Substitutions in a minibinder against damage-inducible protein CinA

The target was damage-inducible protein CinA from Alphaproteobacteria, possibly a single domain of it.

Target sequence: MKQLTQSAINLIEICKQKNLKIGTAESCTGGLISSIITSISGSSEVFELGYVTYSNQSKIDLLKVNYRDIQDYGAVSRVVCSQMSSNIISLHPNINLSIAVSGIAGPKSDDTKKEVGLVYVSVSLNKKTLCKEYKFGEIGRDNVRLNTSIEAFEISYELASQL

Starting minibinder sequence: MADYELEELEELIEEADADEDGLRLRLKGEEGEPFFTIDLKNDRAILGLDPDEPYPVNTSDFSEEVKEEIKEAMENDPAKVIKIILKVIEQ

A model of the two together, with the target as the first chain:
């Protein structure tokens, strides 16, 4: 919990310094990323909006994810997760930094080829995107969500620091 | 990608999956996700030869002539779609 909060503080501070606006698209984390950001004083200066696109249809309708990519590769995939983050930038010109997560928190996987703890984190800063795969394993639903959120903040900080 | 010749791209591609709205290209020797997708309905393409650093492209500003060239290439010469996009974004 201290690491999660500190990672979010670090992200908010660098976004203030660089005049960046944050948007989020959460699936497996269910709003945890947005909740942590907004719990920190001063976050209203940098946080614009968050989507909780928990269903496949909401990813299509709200984030314009290609339905065939979901059908063919699943919602927990690089191609879907990177669309989630890059499409926020396209849909909201006032957002510079978008954070998208999609993964299998457990306790069971709905996909016979994908294991519990598989998570994609995609962060877009303007035209640049980083998309990382994590295999956390069966560490429990809450821990998958927690670790996903930490990695999302760390990747976002890394990208922002290169400005 | 700008340093790839058309024939080199063709040799890398194992599978091309096209419909009226888009194209997905997968690399030889790899299972799973495509390294290139284009979705003309939603005006975007993503090039991901480096899967950790996908490169999104907004195609809404492409001319009608370029969009027609892309549609024709999607059916006949999928690797050419990538070359067309790279030429446009390099201008």

All structures and binding effects described here were computed, and none was measured.

Mutant 1. D19V and N42K were made in the starting binder, the first parent sequence. Asp19 had rested against target Arg68 in a salt bridge, and Asn42 had grazed target Lys64. By the model, the mutant was far less likely to bind and was dropped. It could not be placed reliably on the target. Removing the charge that paired with Arg68 and setting a lysine beside Lys64 were both plausible causes.

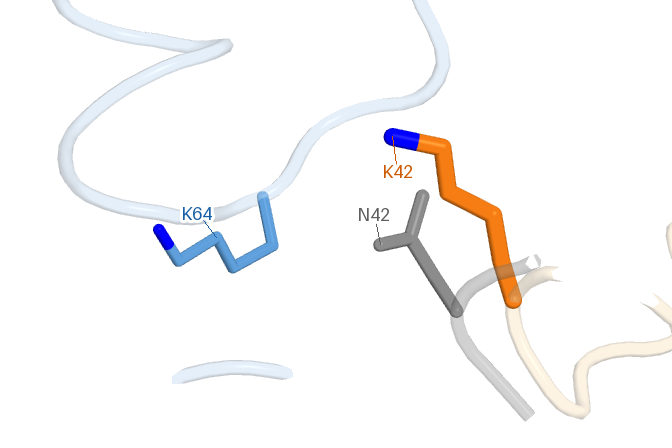
N42K beside target Lys64, with the old side chain gray, the new one orange and target residues blue. Only one of the repeated predictions is pictured each time, with dashes for its possible hydrogen bonds; the discussion ignores those that don't recur across predictions.

Mutant 2. R24L and E33K changed a binder strand and loop. Arg24 had paired with target Asp69 and lain against Tyr73, close to Arg68. Glu33 had contacted target Tyr73, Ser77, Arg78 and Val79, hydrogen bonding to the backbone of the last two. The substitutions were predicted to destabilize the complex and were not kept. The binding arrangement became uncertain, perhaps because leucine could not form the salt bridge or because lysine brought a positive charge toward Arg78.

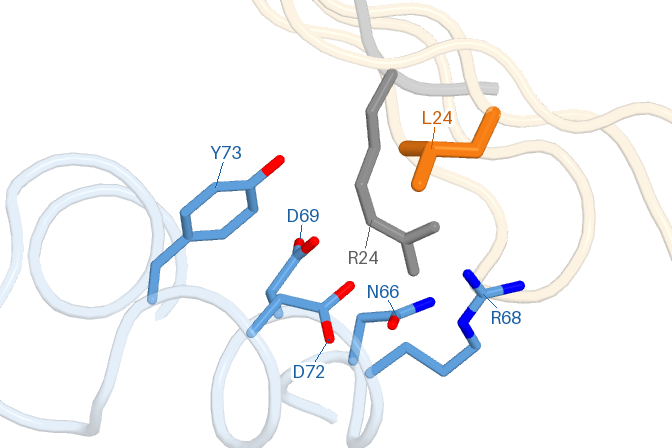
R24L, overlaid on the earlier pose, with target Asn66, Arg68, Asp69, Asp72 and Tyr73.

Mutant 3. D52E lengthened an acidic side chain in a binder loop. Asp52 had formed a salt bridge with target Arg78 and a backbone-to-backbone hydrogen bond with Cys131. Predicted binding was essentially unchanged, and the parent sequence stayed. Glu52 kept the backbone bond but paired with target Lys132, while binder Glu33 lost its hold on Ser77 and Arg78. Exchanging one basic partner for another appeared to be an even trade.

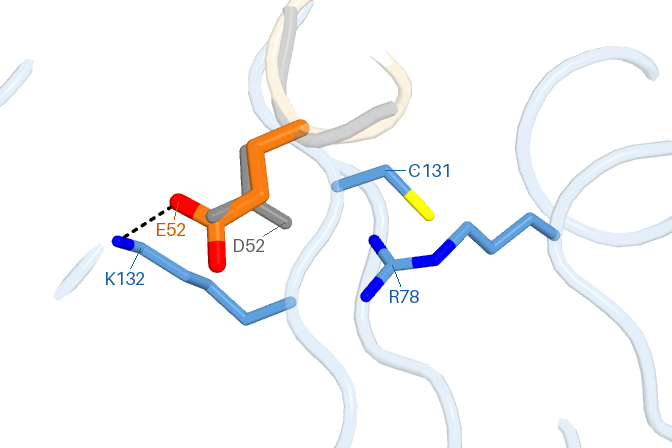
D52E with target Arg78, Cys131 and Lys132.

Mutant 4. E33Y and P34V altered neighboring residues of a binder loop. Glu33 had contacted target Tyr73 and the stretch from Ser77 to Val79, and Pro34 had leaned on Tyr73. The pair was expected to hurt binding severely and was discarded. No dependable structure of the complex emerged. Tyrosine may have been a poor replacement for a carboxylate that accepted backbone hydrogen bonds, or the loop may have needed proline to hold its shape.

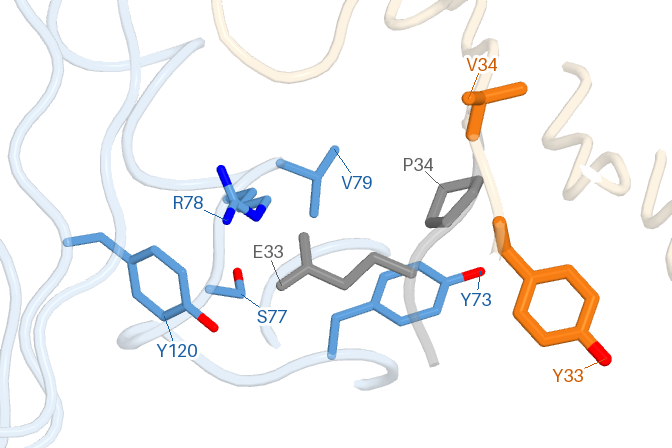
E33Y and P34V, overlaid on the earlier pose, with target Tyr73, Ser77, Arg78, Val79 and Tyr120.

Mutant 5. E31K was combined with D52E. Binder loop residue Glu31 had made no lasting contact, whereas Asp52 had bonded to target Arg78 and Cys131. This mutant was more likely to bind, by the model, and became the parent sequence. Glu52 again switched to Lys132, and binder Leu25 and Arg26 gained hydrogen bonds to target Tyr73 and the Asp72 backbone, respectively. Since D52E alone had been neutral, the gain probably came from E31K, alone or through the combination. Lys31 held no steady contact, so its role was unclear.

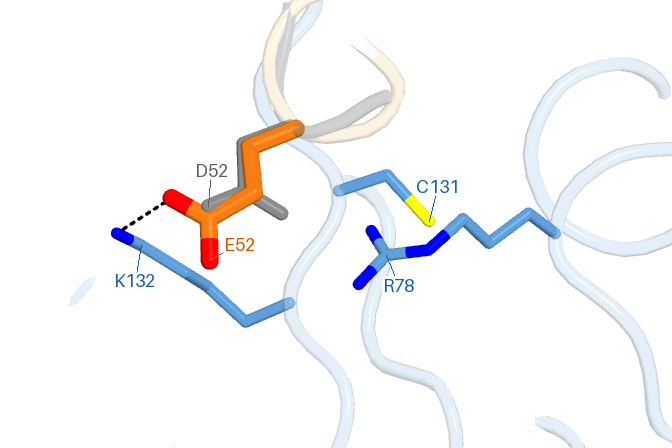
D52E with target Arg78, Cys131 and Lys132.

Mutant 6. R26N and P51M fell in a binder strand and loop. Arg26 had hydrogen bonded to the backbone of target Asp72 and lain against Tyr73. Pro51 had rested on target Arg78 and bonded to it through its backbone. Strong destabilization of the complex was predicted, and neither substitution was retained. The binder's position was left unresolved. Asparagine may have been too short to reach Asp72, and methionine may have loosened the loop beside Arg78.

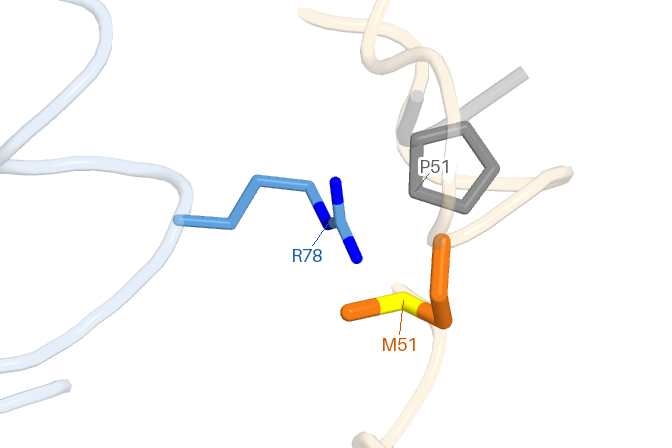
P51M with target Arg78.

Mutant 7. T37S removed a methyl group from a binder strand. Thr37 had only brushed target Asp69, Tyr73, Val79 and Gln83. The substitution was predicted to stabilize the complex and was carried forward. Ser37 hydrogen bonded to Asp69. Nearby, binder Arg26 gained a salt bridge with target Asp72 and Asn42 settled against Lys64, although Asp39 lost its bond to Asn66. The smaller side chain probably let the hydroxyl turn toward Asp69.

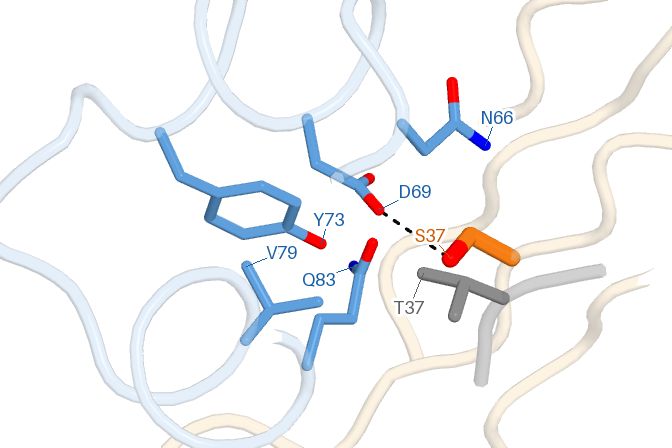
T37S with target Asn66, Asp69, Tyr73, Val79 and Gln83.

Mutant 8. D21G, I38V and G48A were introduced together. Binder loop residue Asp21 had lightly touched target Arg68. In the strands, Ile38 had skimmed target Asn66 and Arg68, and Gly48 had no regular partner. Modelled binding became much less likely, so the parent sequence was unchanged. The mutant had no well-defined position on the target. Such faint contacts did not explain the loss, which may have arisen in the packing of the binder's own sheet.

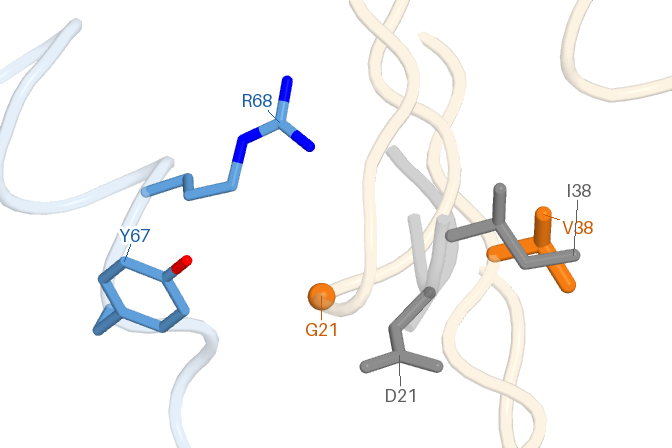
D21G and I38V with target Tyr67 and Arg68.

Mutant 9. L6K, D17E and D21G changed a binder helix, strand and loop, respectively. Leu6 and Asp17 had no persistent contact with the target, and Asp21 had grazed Arg68. The set was expected to hurt binding and was not adopted. Glu17 reached Arg68 only marginally. Binder Arg26 lost its salt bridge with target Asp72, and Arg24 came near the like charge of Arg68. These shifts may have contributed, but could not be traced to one substitution.

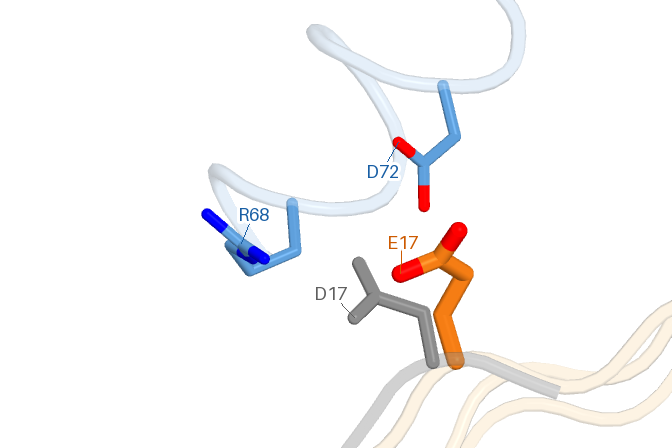
D17E with target Arg68 and Asp72.

Mutant 10. P56D placed an acid in the binder's last strand, where Pro56 had sat against target Ser86. The model made this mutant far less likely to bind, and it was set aside. No reliable complex was obtained. This single substitution suggested that the site favored proline's compact, nonpolar ring or its rigid backbone over a charged group that is costly to strip of water.

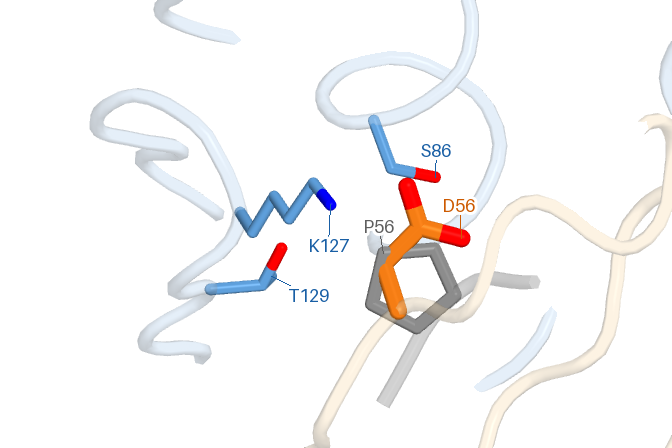
P56D with target Ser86, Lys127 and Thr129.

Mutant 11. L23Q, D39Y and E52L were tested together. Binder strand residues Leu23 and Asp39 had made glancing contact with target Asn66 and Arg68, while Glu52 had bonded to the Cys131 backbone and paired with Lys132. The substitutions were predicted to destabilize the complex greatly and were dropped. The binder's placement was uncertain. Leucine could not keep the salt bridge, though a polar residue at 23 or a bulky ring at 39 could also have been responsible.

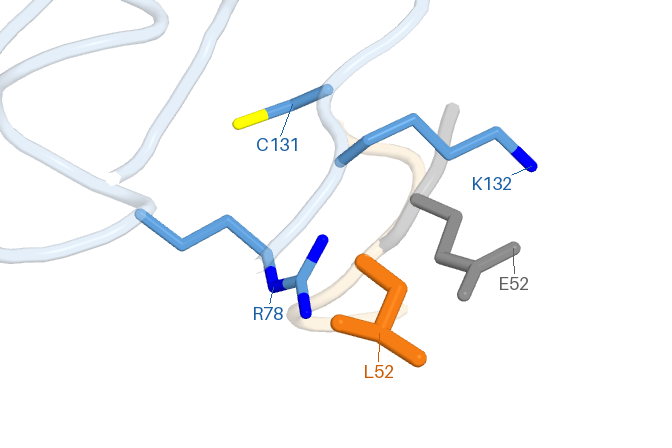
E52L, overlaid on the earlier pose, with target Arg78, Cys131 and Lys132.

Mutant 12. R26Y exchanged a basic binder side chain for an aromatic one. Arg26 had engaged target Asp72 through a salt bridge and a hydrogen bond to its backbone, and had lain along Tyr73. A large loss of binding was expected, and arginine was kept. The model found no convincing arrangement of the two proteins. Tyrosine, like asparagine in mutant 6, lacked the long, positively charged hydrogen bond donor that seemed to suit Asp72.

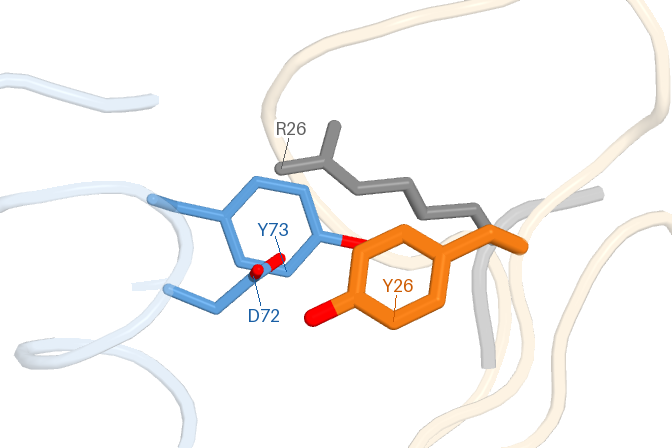
R26Y, overlaid on the earlier pose, with target Asp72 and Tyr73.

Mutant 13. D19F, D39E and E52V replaced acidic binder residues. Asp19 had bonded to target Tyr67 and paired with Arg68, Asp39 had brushed Asn66 and Arg68, and Glu52 had held Cys131 and Lys132. By the model, binding was much less likely, and the mutant was abandoned. Its contacts could not be assigned with confidence. As in mutants 1 and 11, hydrophobic side chains had replaced partners of basic target residues, a plausible but unisolated cause.

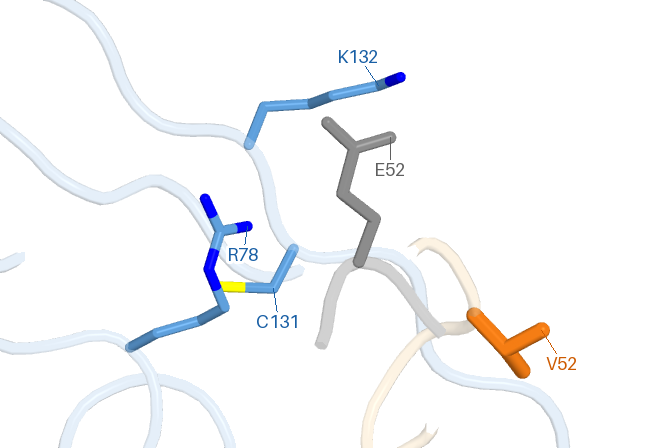
E52V, overlaid on the earlier pose, with target Arg78, Cys131 and Lys132.

Mutant 14. R24Y and S37I lay on separate binder strands. Arg24 had by then come to rest against target Arg68 and Asp72, pairing with the latter, and Ser37 had hydrogen bonded to Asp69. The pair was expected to hurt binding badly and was not retained. No trustworthy binding position was found. Each substitution removed a partner of a target aspartate, and isoleucine may also have crowded a site where serine had outperformed threonine.

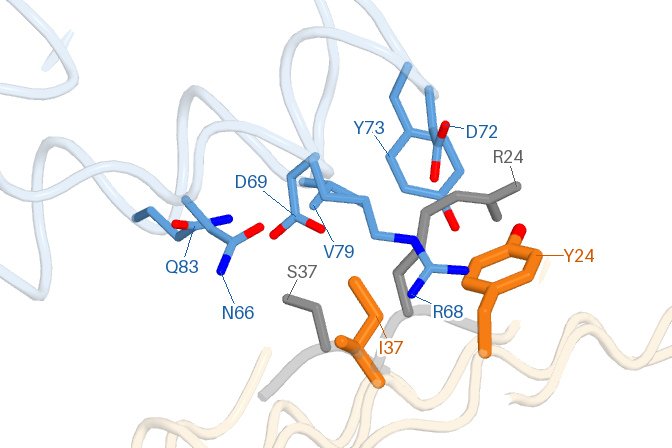
R24Y and S37I with target Asn66, Arg68, Asp69, Asp72, Tyr73, Val79 and Gln83.

Mutant 15. P54A, F62L and K67R changed a binder strand, loop and helix, respectively. Pro54 had lain against target Ser82 and Thr129, and the other two had no lasting contact. The set was expected to help binding and gave the next parent sequence. Ala54 formed a backbone-to-backbone hydrogen bond with Thr129. Binder Ser37 and Ile38 gained bonds to target Asn66, and Arg44 to Asn87, although the salt bridges of Arg26 and Glu52 were lost. Alanine has the backbone NH that proline lacks, which may have improved strand pairing, but its effect was not separated from those of Leu62 and Arg67.

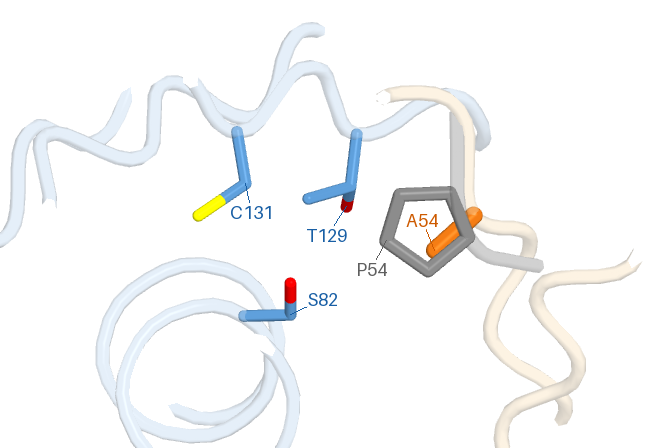
P54A with target Ser82, Thr129 and Cys131.

Mutant 16. G48A and K83E affected a binder strand and helix. Gly48 had just reached target Arg78, and Lys83 had no steady partner. The complex was predicted to be much less stable, so the parent sequence stood. Neither new residue held a contact. Binder Arg24 lost its salt bridge with target Asp72, and Ser37 its bond to Asn66. G48A had also been part of mutant 8, hinting that the site had little room for a methyl group, though it was never tested alone.

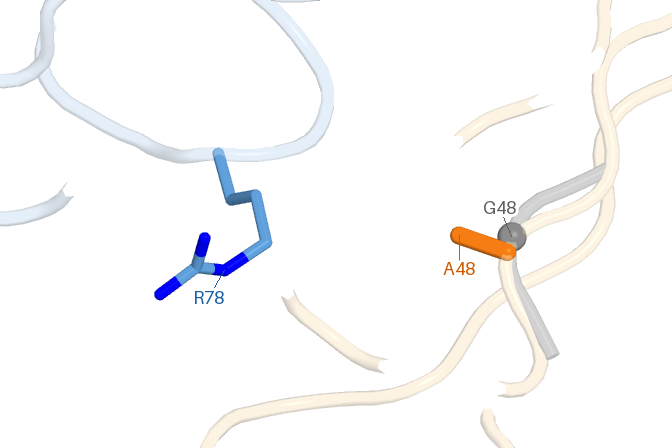
G48A with target Arg78.

Mutant 17. D3K reversed a charge near the binder's N terminus, where Asp3 had made no regular contact with the target. This mutant was far less likely to bind, according to the model, and was discarded. Lys3 also stayed clear of the target. Binder Asp17 gained a salt bridge with target Arg68, but Arg24, Arg26 and Ser37 lost contacts with Asp72, Tyr73 and Asn66, respectively. The contacts did not reveal how so distant a change acted.

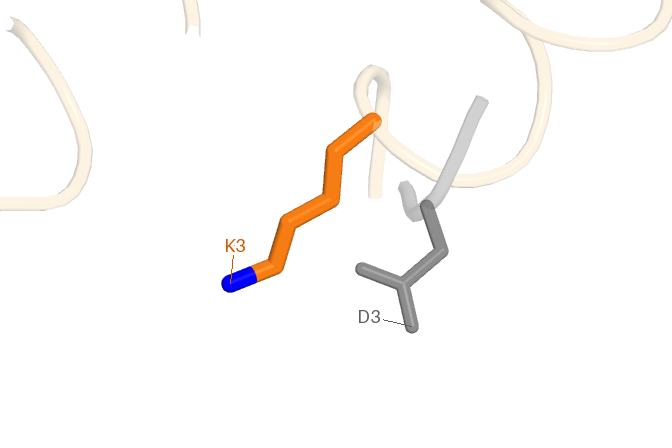
D3K, with the old binder overlaid on the new pose and no target residue near enough to draw.

Mutant 18. D21G and K87N altered a binder loop and helix. Asp21 had grazed target Arg68, and Lys87 had no persistent contact. The pair was predicted to stabilize the complex and was kept. Gly21 still brushed Arg68, and binder Asn87 held no contact. Binder Glu52 regained its salt bridge with target Lys132, while Asp39 left Asn66. The cause appeared indirect and could not be assigned to either substitution. Glycine was evidently tolerated here, suggesting that the losses in mutants 8 and 9 involved their other changes.

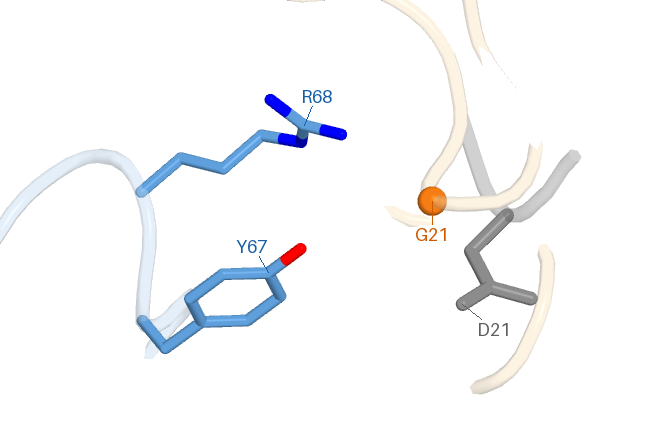
D21G with target Tyr67 and Arg68.

Mutant 18 was the best design overall, carrying D21G, E31K, T37S, D52E, P54A, F62L, K67R and K87N. By the model, it was far more likely to bind than the starting binder, and its interface was predicted with confidence.

Final minibinder sequence: MADYELEELEELIEEADADEGGLRLRLKGEKGEPFFSIDLKNDRAILGLDPEEAYPVNTSDLSEEVREEIKEAMENDPAKVIKIILNVIEQ

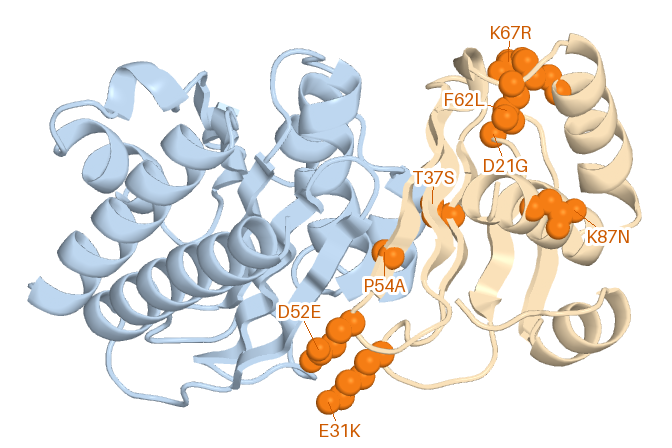
The whole final complex, with the target pale blue, the binder pale orange and side chains that differ from the start as orange spheres.

Along the target surface from Asn66 to Tyr73, the predictions favored complementary charges and small polar groups. These were an acid at binder position 19 for Arg68, arginines at 24 and 26 near Asp72, and a serine at 37 for Asn66 and Asp69. Along the target strand, they favored backbone hydrogen bonds from binder Glu52 and Ala54 to Cys131 and Thr129, with acids at 52 and 53 for Lys132 and Lys128, and proline at 56 against Ser86 and Lys127.

The final model also paired binder Glu33 with target Arg78 and Lys31 with Glu133. Binder Phe35 and Ile46 supplied nonpolar contact with Val79 and with Ser82 and Gln83, respectively, and Arg44 hydrogen bonded to Asn87 and Ser90, although these three were never varied.

Single substitutions argued most directly against tyrosine at binder position 26, aspartate at 56 and, for no clear reason, lysine at 3. Less certainly, because other changes accompanied them, the predictions disfavored hydrophobic replacements for the charged residues at 19, 24 and 52, loss of the acid at 33, and added bulk at 37 or 48.